The starting design was a 63-residue minibinder directed at a DUF4198 domain-containing protein from unclassified Acidobacteriota.

Target sequence: MKLKKLVAALILLGTLSTLAQAHHSFAMYDQTKTLTLTGKLTRFVLGANHAQLLFELLGPDGKPQLDANGKPIVWGVETGSAKQLASAGITVETFPFGTIFTVSLWQLRDGRNFGAMTLTGGRLIGCGTTFPEGGCNEKTGKVYLNGGDTQVNDARRLGR

Starting binder sequence: MKILTEEQLSDLRSEFFIEFLESTNDMDYLVEKFFKFVKKEVPGVGEDEFEYIKDYFKKNTHN

Computed backbone of the complex, before any changes:
């Protein structure tokens, strides 16, 4: 009896973690502001529900932005699944380490450097591994559509 | 013994990277940090699960 209840509690904790992550709260992002950021990719995180791209933030001149300790400022953005990204042409092969890219996102309300990729003004623009003259934008890079802009968060926002 | 599925690990890894925003190329360091995160979030995960969790993490997380 007691061992059975302990095992059930452990199973419930495991399933609760899965359910919570699968139903990421749309409300945790500040959907009143779309940020457009250019970064240098440092990590491509493959996920069945959401992929994540981690990047060092770049300024308009392509220089790394630094925190108060002189370390690169790191951001993350969650997208659609790795499969959805691949269908749009975004893979670990097309976006290797050091890829310069521009993304639009809604930041976490608590101000951490993390967001959800959004349809609003939103495209992912890939610029290869060399910062282009004039910045990484629609004129200088390749526009990738539908890879991450179909996020569950956008669907919940639009559907009430 | 495995008490976590790959889908559960994928969700935990997503939550991990929301919290862990460091510029590092040290995959062994990241694996150590991720394993500590998993043990914190999932009671019952012990040291005997390390190799499985490490192999999952390295397979699905790219520098």

Helix 1 of the binder and the following loop lay across the target's strands. Binder F17 rested against target R43, V45 and L54, I18 against target F114, and L21 against target V74, N113 and F114. Near the binder's C-terminus, N60 and H62 formed backbone hydrogen bonds with target L46 and F44, respectively.

All structures and binding effects described here are model predictions, and experiments might show otherwise. Each mutant was made from, and compared with, the best design up to that point, termed the parent.

## Mutant 1: D11L

The D11L mutant was predicted to associate with the target far less readily than the parent. Binder D11, in helix 1, had only grazed target N49, yet with leucine there the binder could not be placed reliably. The small acidic side chain may have mattered more than its faint contact suggested.

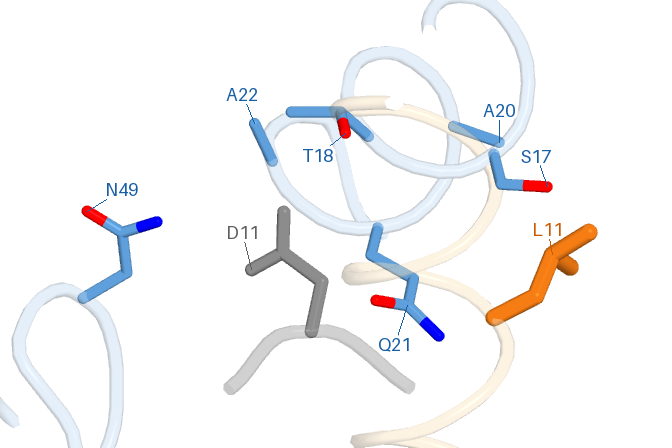
D11L laid onto the parent's pose near target Q21, A22 and N49, with the old side chain gray, the new one orange and target residues blue. These views use one predicted model apiece and draw its polar contacts as dashes; the text goes by what most predictions agree on, which may be fewer bonds.

## Mutant 2: L21F

With L21F, predicted binding persisted essentially unchanged. The phenylalanine, in the loop after helix 1, kept the leucine's contacts and also reached target L54 and W75. Elsewhere, gains that included a salt bridge from binder E19 to target R112 came with lost hydrogen bonds to target H24 and R43. This largely hydrophobic patch apparently tolerated the ring without rewarding it, and leucine was kept.

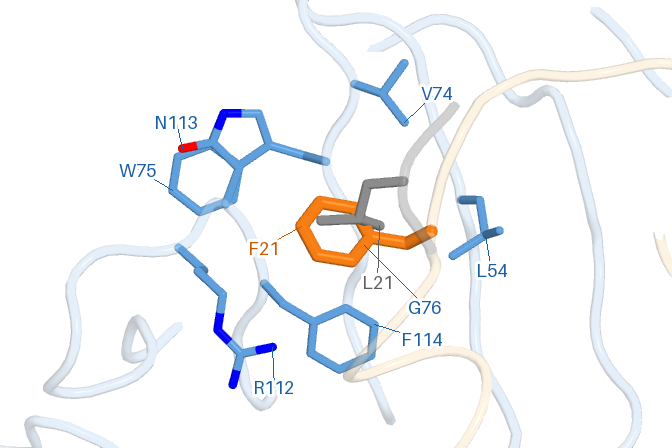
L21F among target L54, V74, W75, N113 and F114.

## Mutant 3: D11H

D11H was computed to be a much worse binder. The aspartate's marginal contact with target N49 again gave way to a complex with no dependable arrangement. Since a polar ring fared as poorly as leucine, the position probably needed the charge or compactness of aspartate.

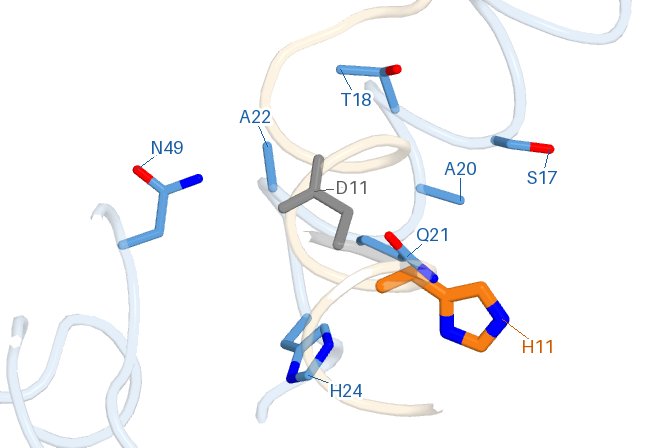
D11H laid onto the parent's pose near target Q21, H24 and N49.

## Mutant 4: E22D

Carrying E22D, the binder formed a modelled interaction about as strong as the parent's. Binder loop residue E22 had brushed target V74, whereas the shorter aspartate made a backbone hydrogen bond to target R43. New bonds to target A48 and N49 may have been offset by lost contacts with target H24, L54 and E56. The mutation was not retained.

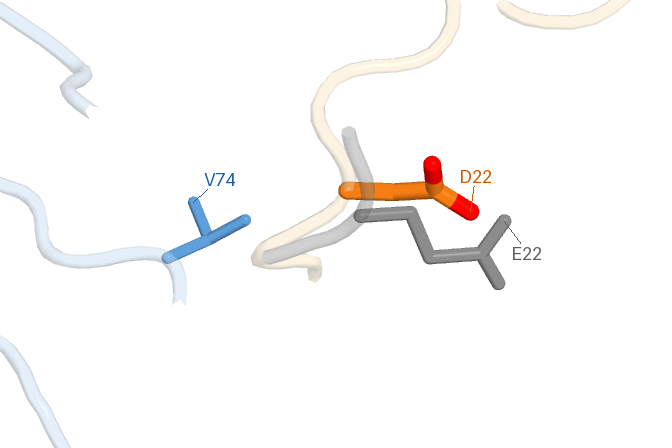
E22D beside target V74.

## Mutant 5: S23N

S23N was a predicted improvement. In the same binder loop, asparagine preserved the serine's hydrogen bond to target E56 and added contact with target V74, suggesting that the larger amide could serve both neighbors. Helix 1 also gained hydrogen bonds to target A48, N49 and R112, while binder L30 eased away from target R43. This mutant became the parent.

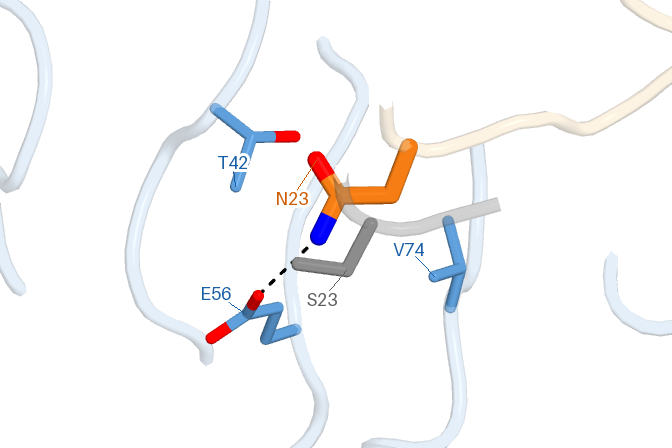
S23N with target T42, E56 and V74.

## Mutant 6: L30E

With L30E, the binder's computed hold on the target was about the same. In helix 2, glutamate turned a glancing contact with target R43 into a salt bridge. However, binder F17 lost contact with that arginine, and binder L21 with target N113, so the charge pair may have come at the expense of packing. L30 was kept.

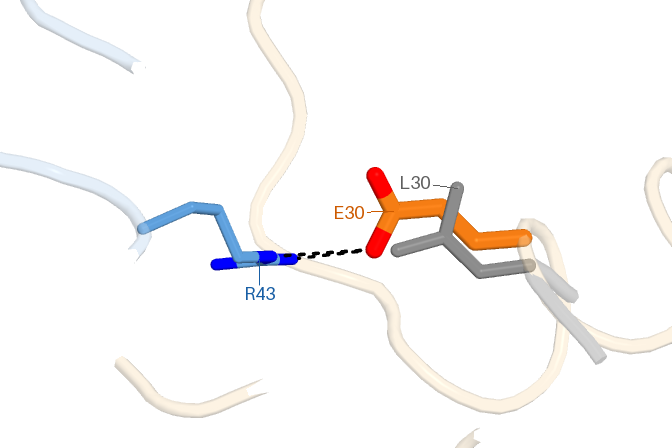
L30E beside target R43.

## Mutant 7: M27I

The M27I mutant was predicted to associate more readily than the parent. Neither side chain at this helix 2 position touched the target consistently, so the contacts did not explain the gain, although an effect on the binder's own packing was possible. M27I was carried forward with S23N.

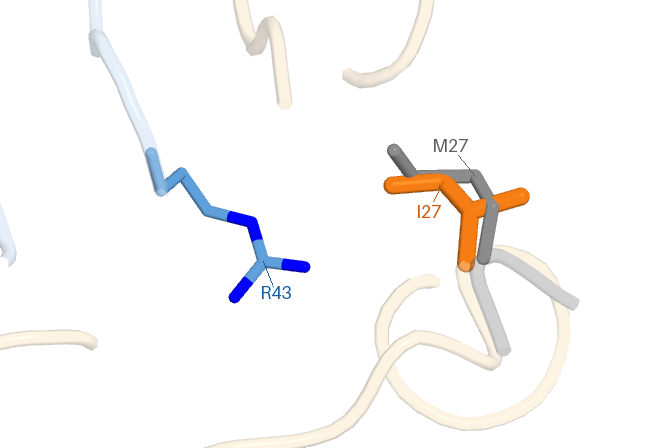
M27I with target R43 nearby.

## Mutant 8: I3K

For I3K, predicted binding deteriorated. The residue lay in the binder's N-terminal loop and had no lasting target contact before or after. Replacing a hydrophobic side chain with a charged one may have unsettled the binder's fold, but the interface offered no explanation. I3 was kept.

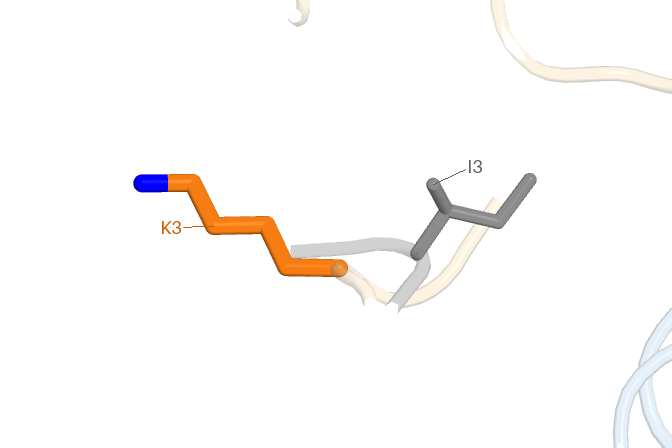
I3K with the old binder laid onto the new pose and no target residue close enough to be drawn.

## Mutant 9: L30E

Made on the parent that now carried M27I, L30E was computed to be a much worse binder. As before, the glutamate formed a salt bridge with target R43, and binder F17 lost its contact with that residue. These shared changes did not explain why a previously neutral mutation had become costly, though the nearby I27 may have altered what helix 2 tolerated. L30 again stayed.

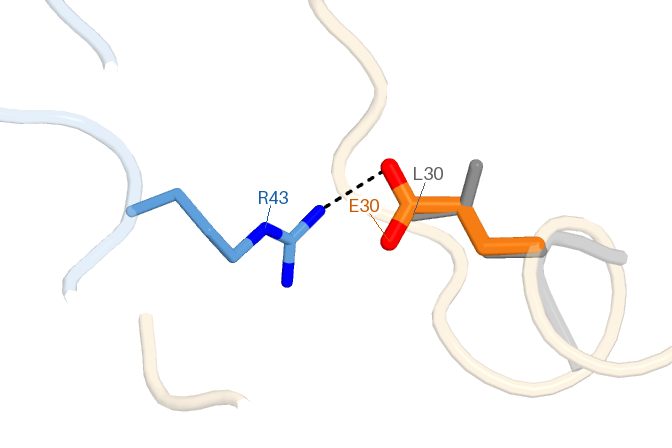
L30E beside target R43.

## Mutant 10: I18V

Carrying I18V, the binder formed a weaker modelled interaction than the parent. Like isoleucine, the valine in helix 1 lay against target F114 and made a backbone hydrogen bond to target R112. With the partners unchanged, the missing carbon plausibly left a looser fit against the aromatic ring. Isoleucine was retained.

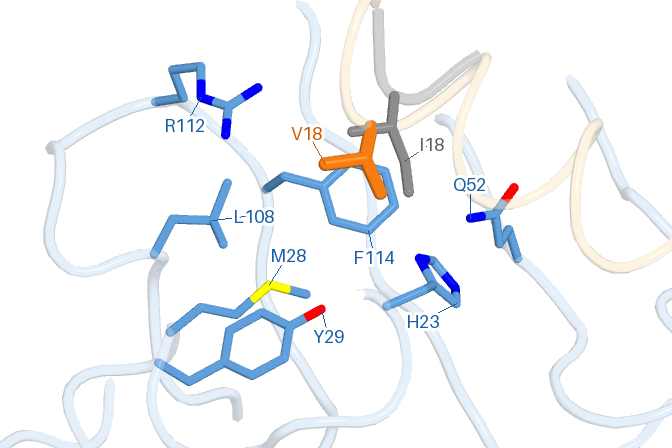
I18V among target M28, Y29, L108, R112 and F114.

## Mutant 11: R13Q

R13Q was likely an improvement, according to the prediction. Glutamine kept this helix 1 position against target V45 but gave up the arginine's hydrogen bond to the backbone of target L46. Binder N60 gained packing against target L46, while binder E7 lost its bond to target N49. The shorter, neutral side chain may have let the end of helix 3 settle closer. R13Q joined the parent.

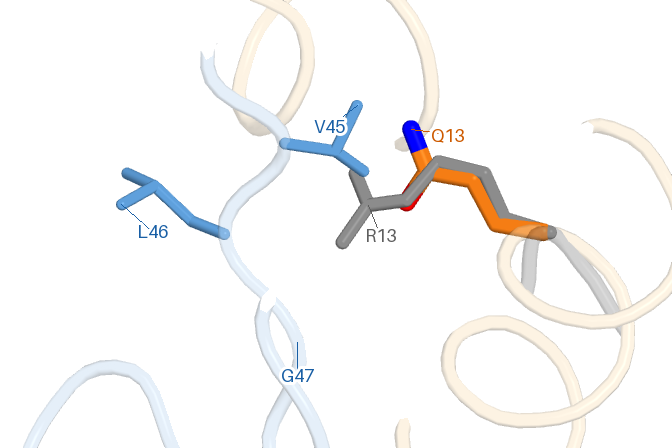
R13Q beside target V45, L46 and G47.

## Mutant 12: L21W

With L21W, the binder's predicted hold loosened greatly. In this parent, binder L21 nestled among target L54, V74, W75 and N113, whereas tryptophan lost all of these and lay against target R112. Given the earlier tolerance of phenylalanine, the indole probably exceeded the space available. The mutant was discarded.

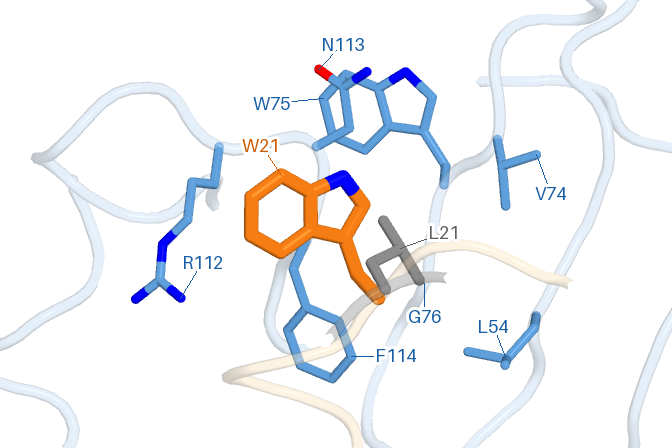
L21W with target L54, V74, W75, R112 and N113.

## Mutant 13: T61W

The T61W mutant was predicted to associate less readily than the parent. In the binder's C-terminal loop, tryptophan extended the threonine's contact with target R43 to V45, and helix 1 gained contacts with target G47 and N49. However, binder S14, F17 and L21 lost contacts with target Q52, R43 and L54, respectively. The bulky ring may have crowded helix 1 out of position, and T61 was kept.

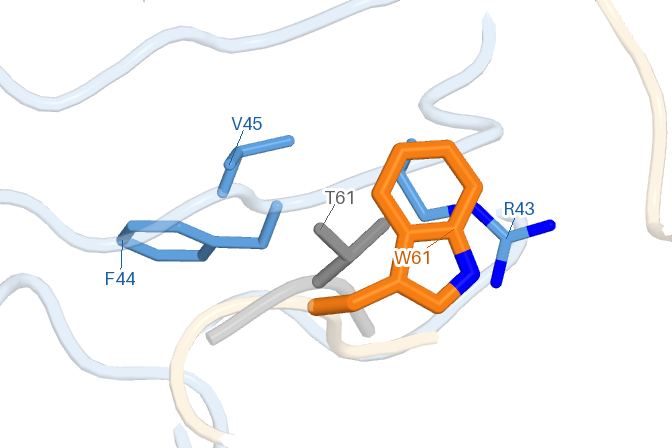
T61W against target R43, F44 and V45.

## Mutant 14: E7Q and T24W

For the mutant combining E7Q and T24W, computed binding deteriorated sharply. In helix 1, Q7 turned a faint contact with target N49 into a hydrogen bond, while binder loop residue W24 preserved the threonine's backbone bond to target R43. These contacts did not account for the decline, which could not be assigned to either mutation. Neither was kept.

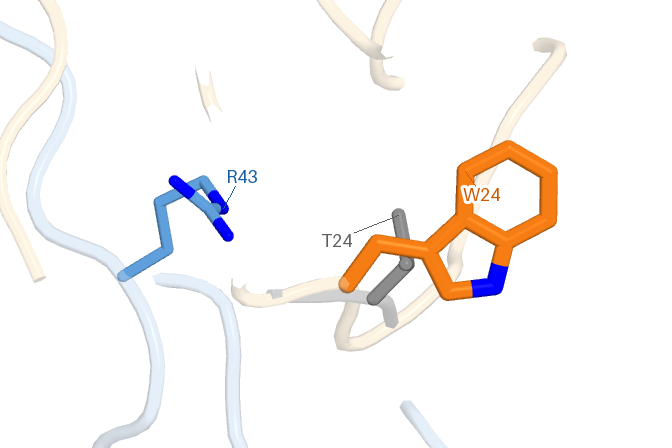
T24W beside target R43.

## Mutant 15: E22V

E22V was a neutral change in the prediction. Binder E22 had been only marginally in touch with target R43, and valine made no persistent contact. Together with E22D, this suggested that the side chain at this loop position contributed little. The parent was unchanged.

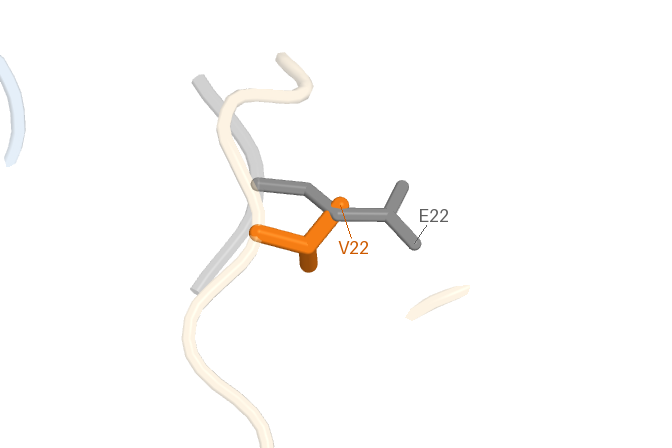
E22V, with no target residue close enough to be drawn.

## Mutant 16: E19L

Carrying E19L, the binder formed a far weaker modelled interaction than the parent. The helix 1 glutamate had made a salt bridge with target R112, which leucine scarcely reached, and binder N23 also lost contact with target T42. The charge pair probably helped anchor this end of the helix, and E19 was retained.

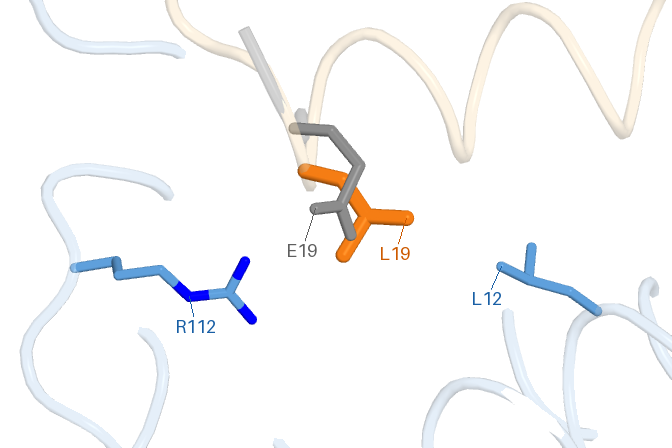
E19L near target L12 and R112.

## Mutant 17: N60H and H62V

Together, N60H and H62V were a predicted improvement. Binder H60, in helix 3, kept the asparagine's backbone bond and packing with target L46. In the following loop, V62 preserved the backbone bond to target F44 and the contacts with target L46 and V92, and added packing against F44. Valine plausibly suited this hydrophobic, strand-like pairing, but neither mutation was tested alone. Both were carried forward.

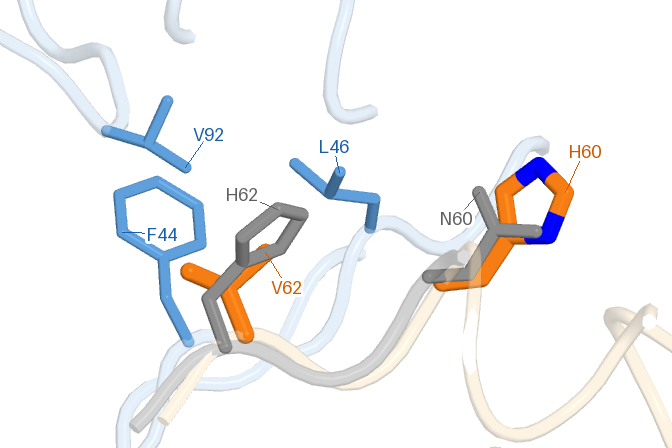
N60H and H62V with target F44, L46 and V92.

## Mutant 18: L21I and H60V

With L21I and H60V, the binder's predicted hold loosened greatly. Binder I21 still met target V74, W75, N113 and F114 but no longer reached L54, while V60 kept the histidine's interactions with target L46. Branching close to the backbone may have fitted poorly at position 21, although the effects of the two mutations could not be separated. Neither was retained.

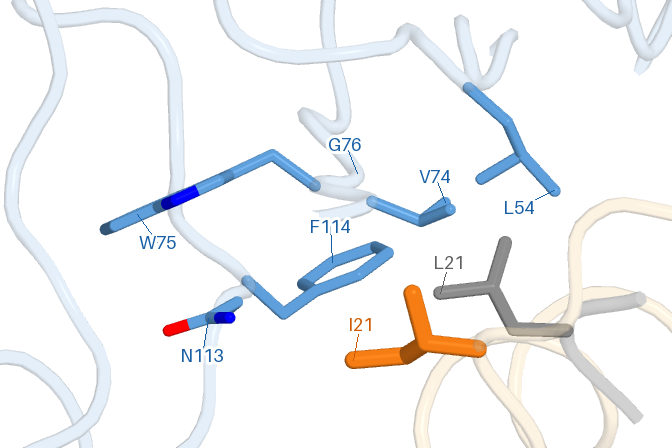
L21I among target L54, V74, W75, N113 and F114.

## Final design

The best design was mutant 17, carrying R13Q, S23N, M27I, N60H and H62V. It was predicted to bind far better than the starting design, through a confidently modelled interface.

Final binder sequence: MKILTEEQLSDLQSEFFIEFLENTNDIDYLVEKFFKFVKKEVPGVGEDEFEYIKDYFKKHTVN

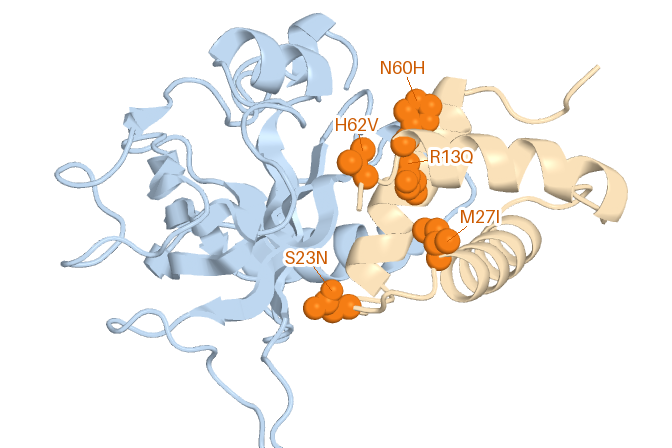
The final complex, with the target pale blue, the binder pale orange and side chains that differ from the start shown as orange spheres.

## What the predictions favored

The predictions favored a closely fitted hydrophobic center, with binder F17 against target R43, V45 and L54, I18 against target F114, and L21 in the patch formed by target L54, V74, W75, N113 and F114. Isoleucine was preferred to valine at position 18, and leucine or phenylalanine suited position 21.

Around this center, they favored aspartate at binder position 11, which ultimately hydrogen-bonded to target N49, and glutamate at 19, paired with target R112. Neutral amides suited position 13, against target V45, and position 23, between target E56 and V74. The binder's C-terminal segment paired through its backbone with target F44 and L46, with H60 and V62 favored as a combination. Away from the interface, isoleucine was preferred at binder positions 3 and 27, while position 22 was permissive.

The predictions argued against replacing binder D11 or E19 with leucine, placing histidine at 11, and introducing tryptophan at 21 or 61. They also disfavored the pairs E7Q with T24W and L21I with H60V. New contacts with target R43 or V45 were best avoided when they displaced binder F17 from R43, and even the salt bridge from L30E brought no predicted gain.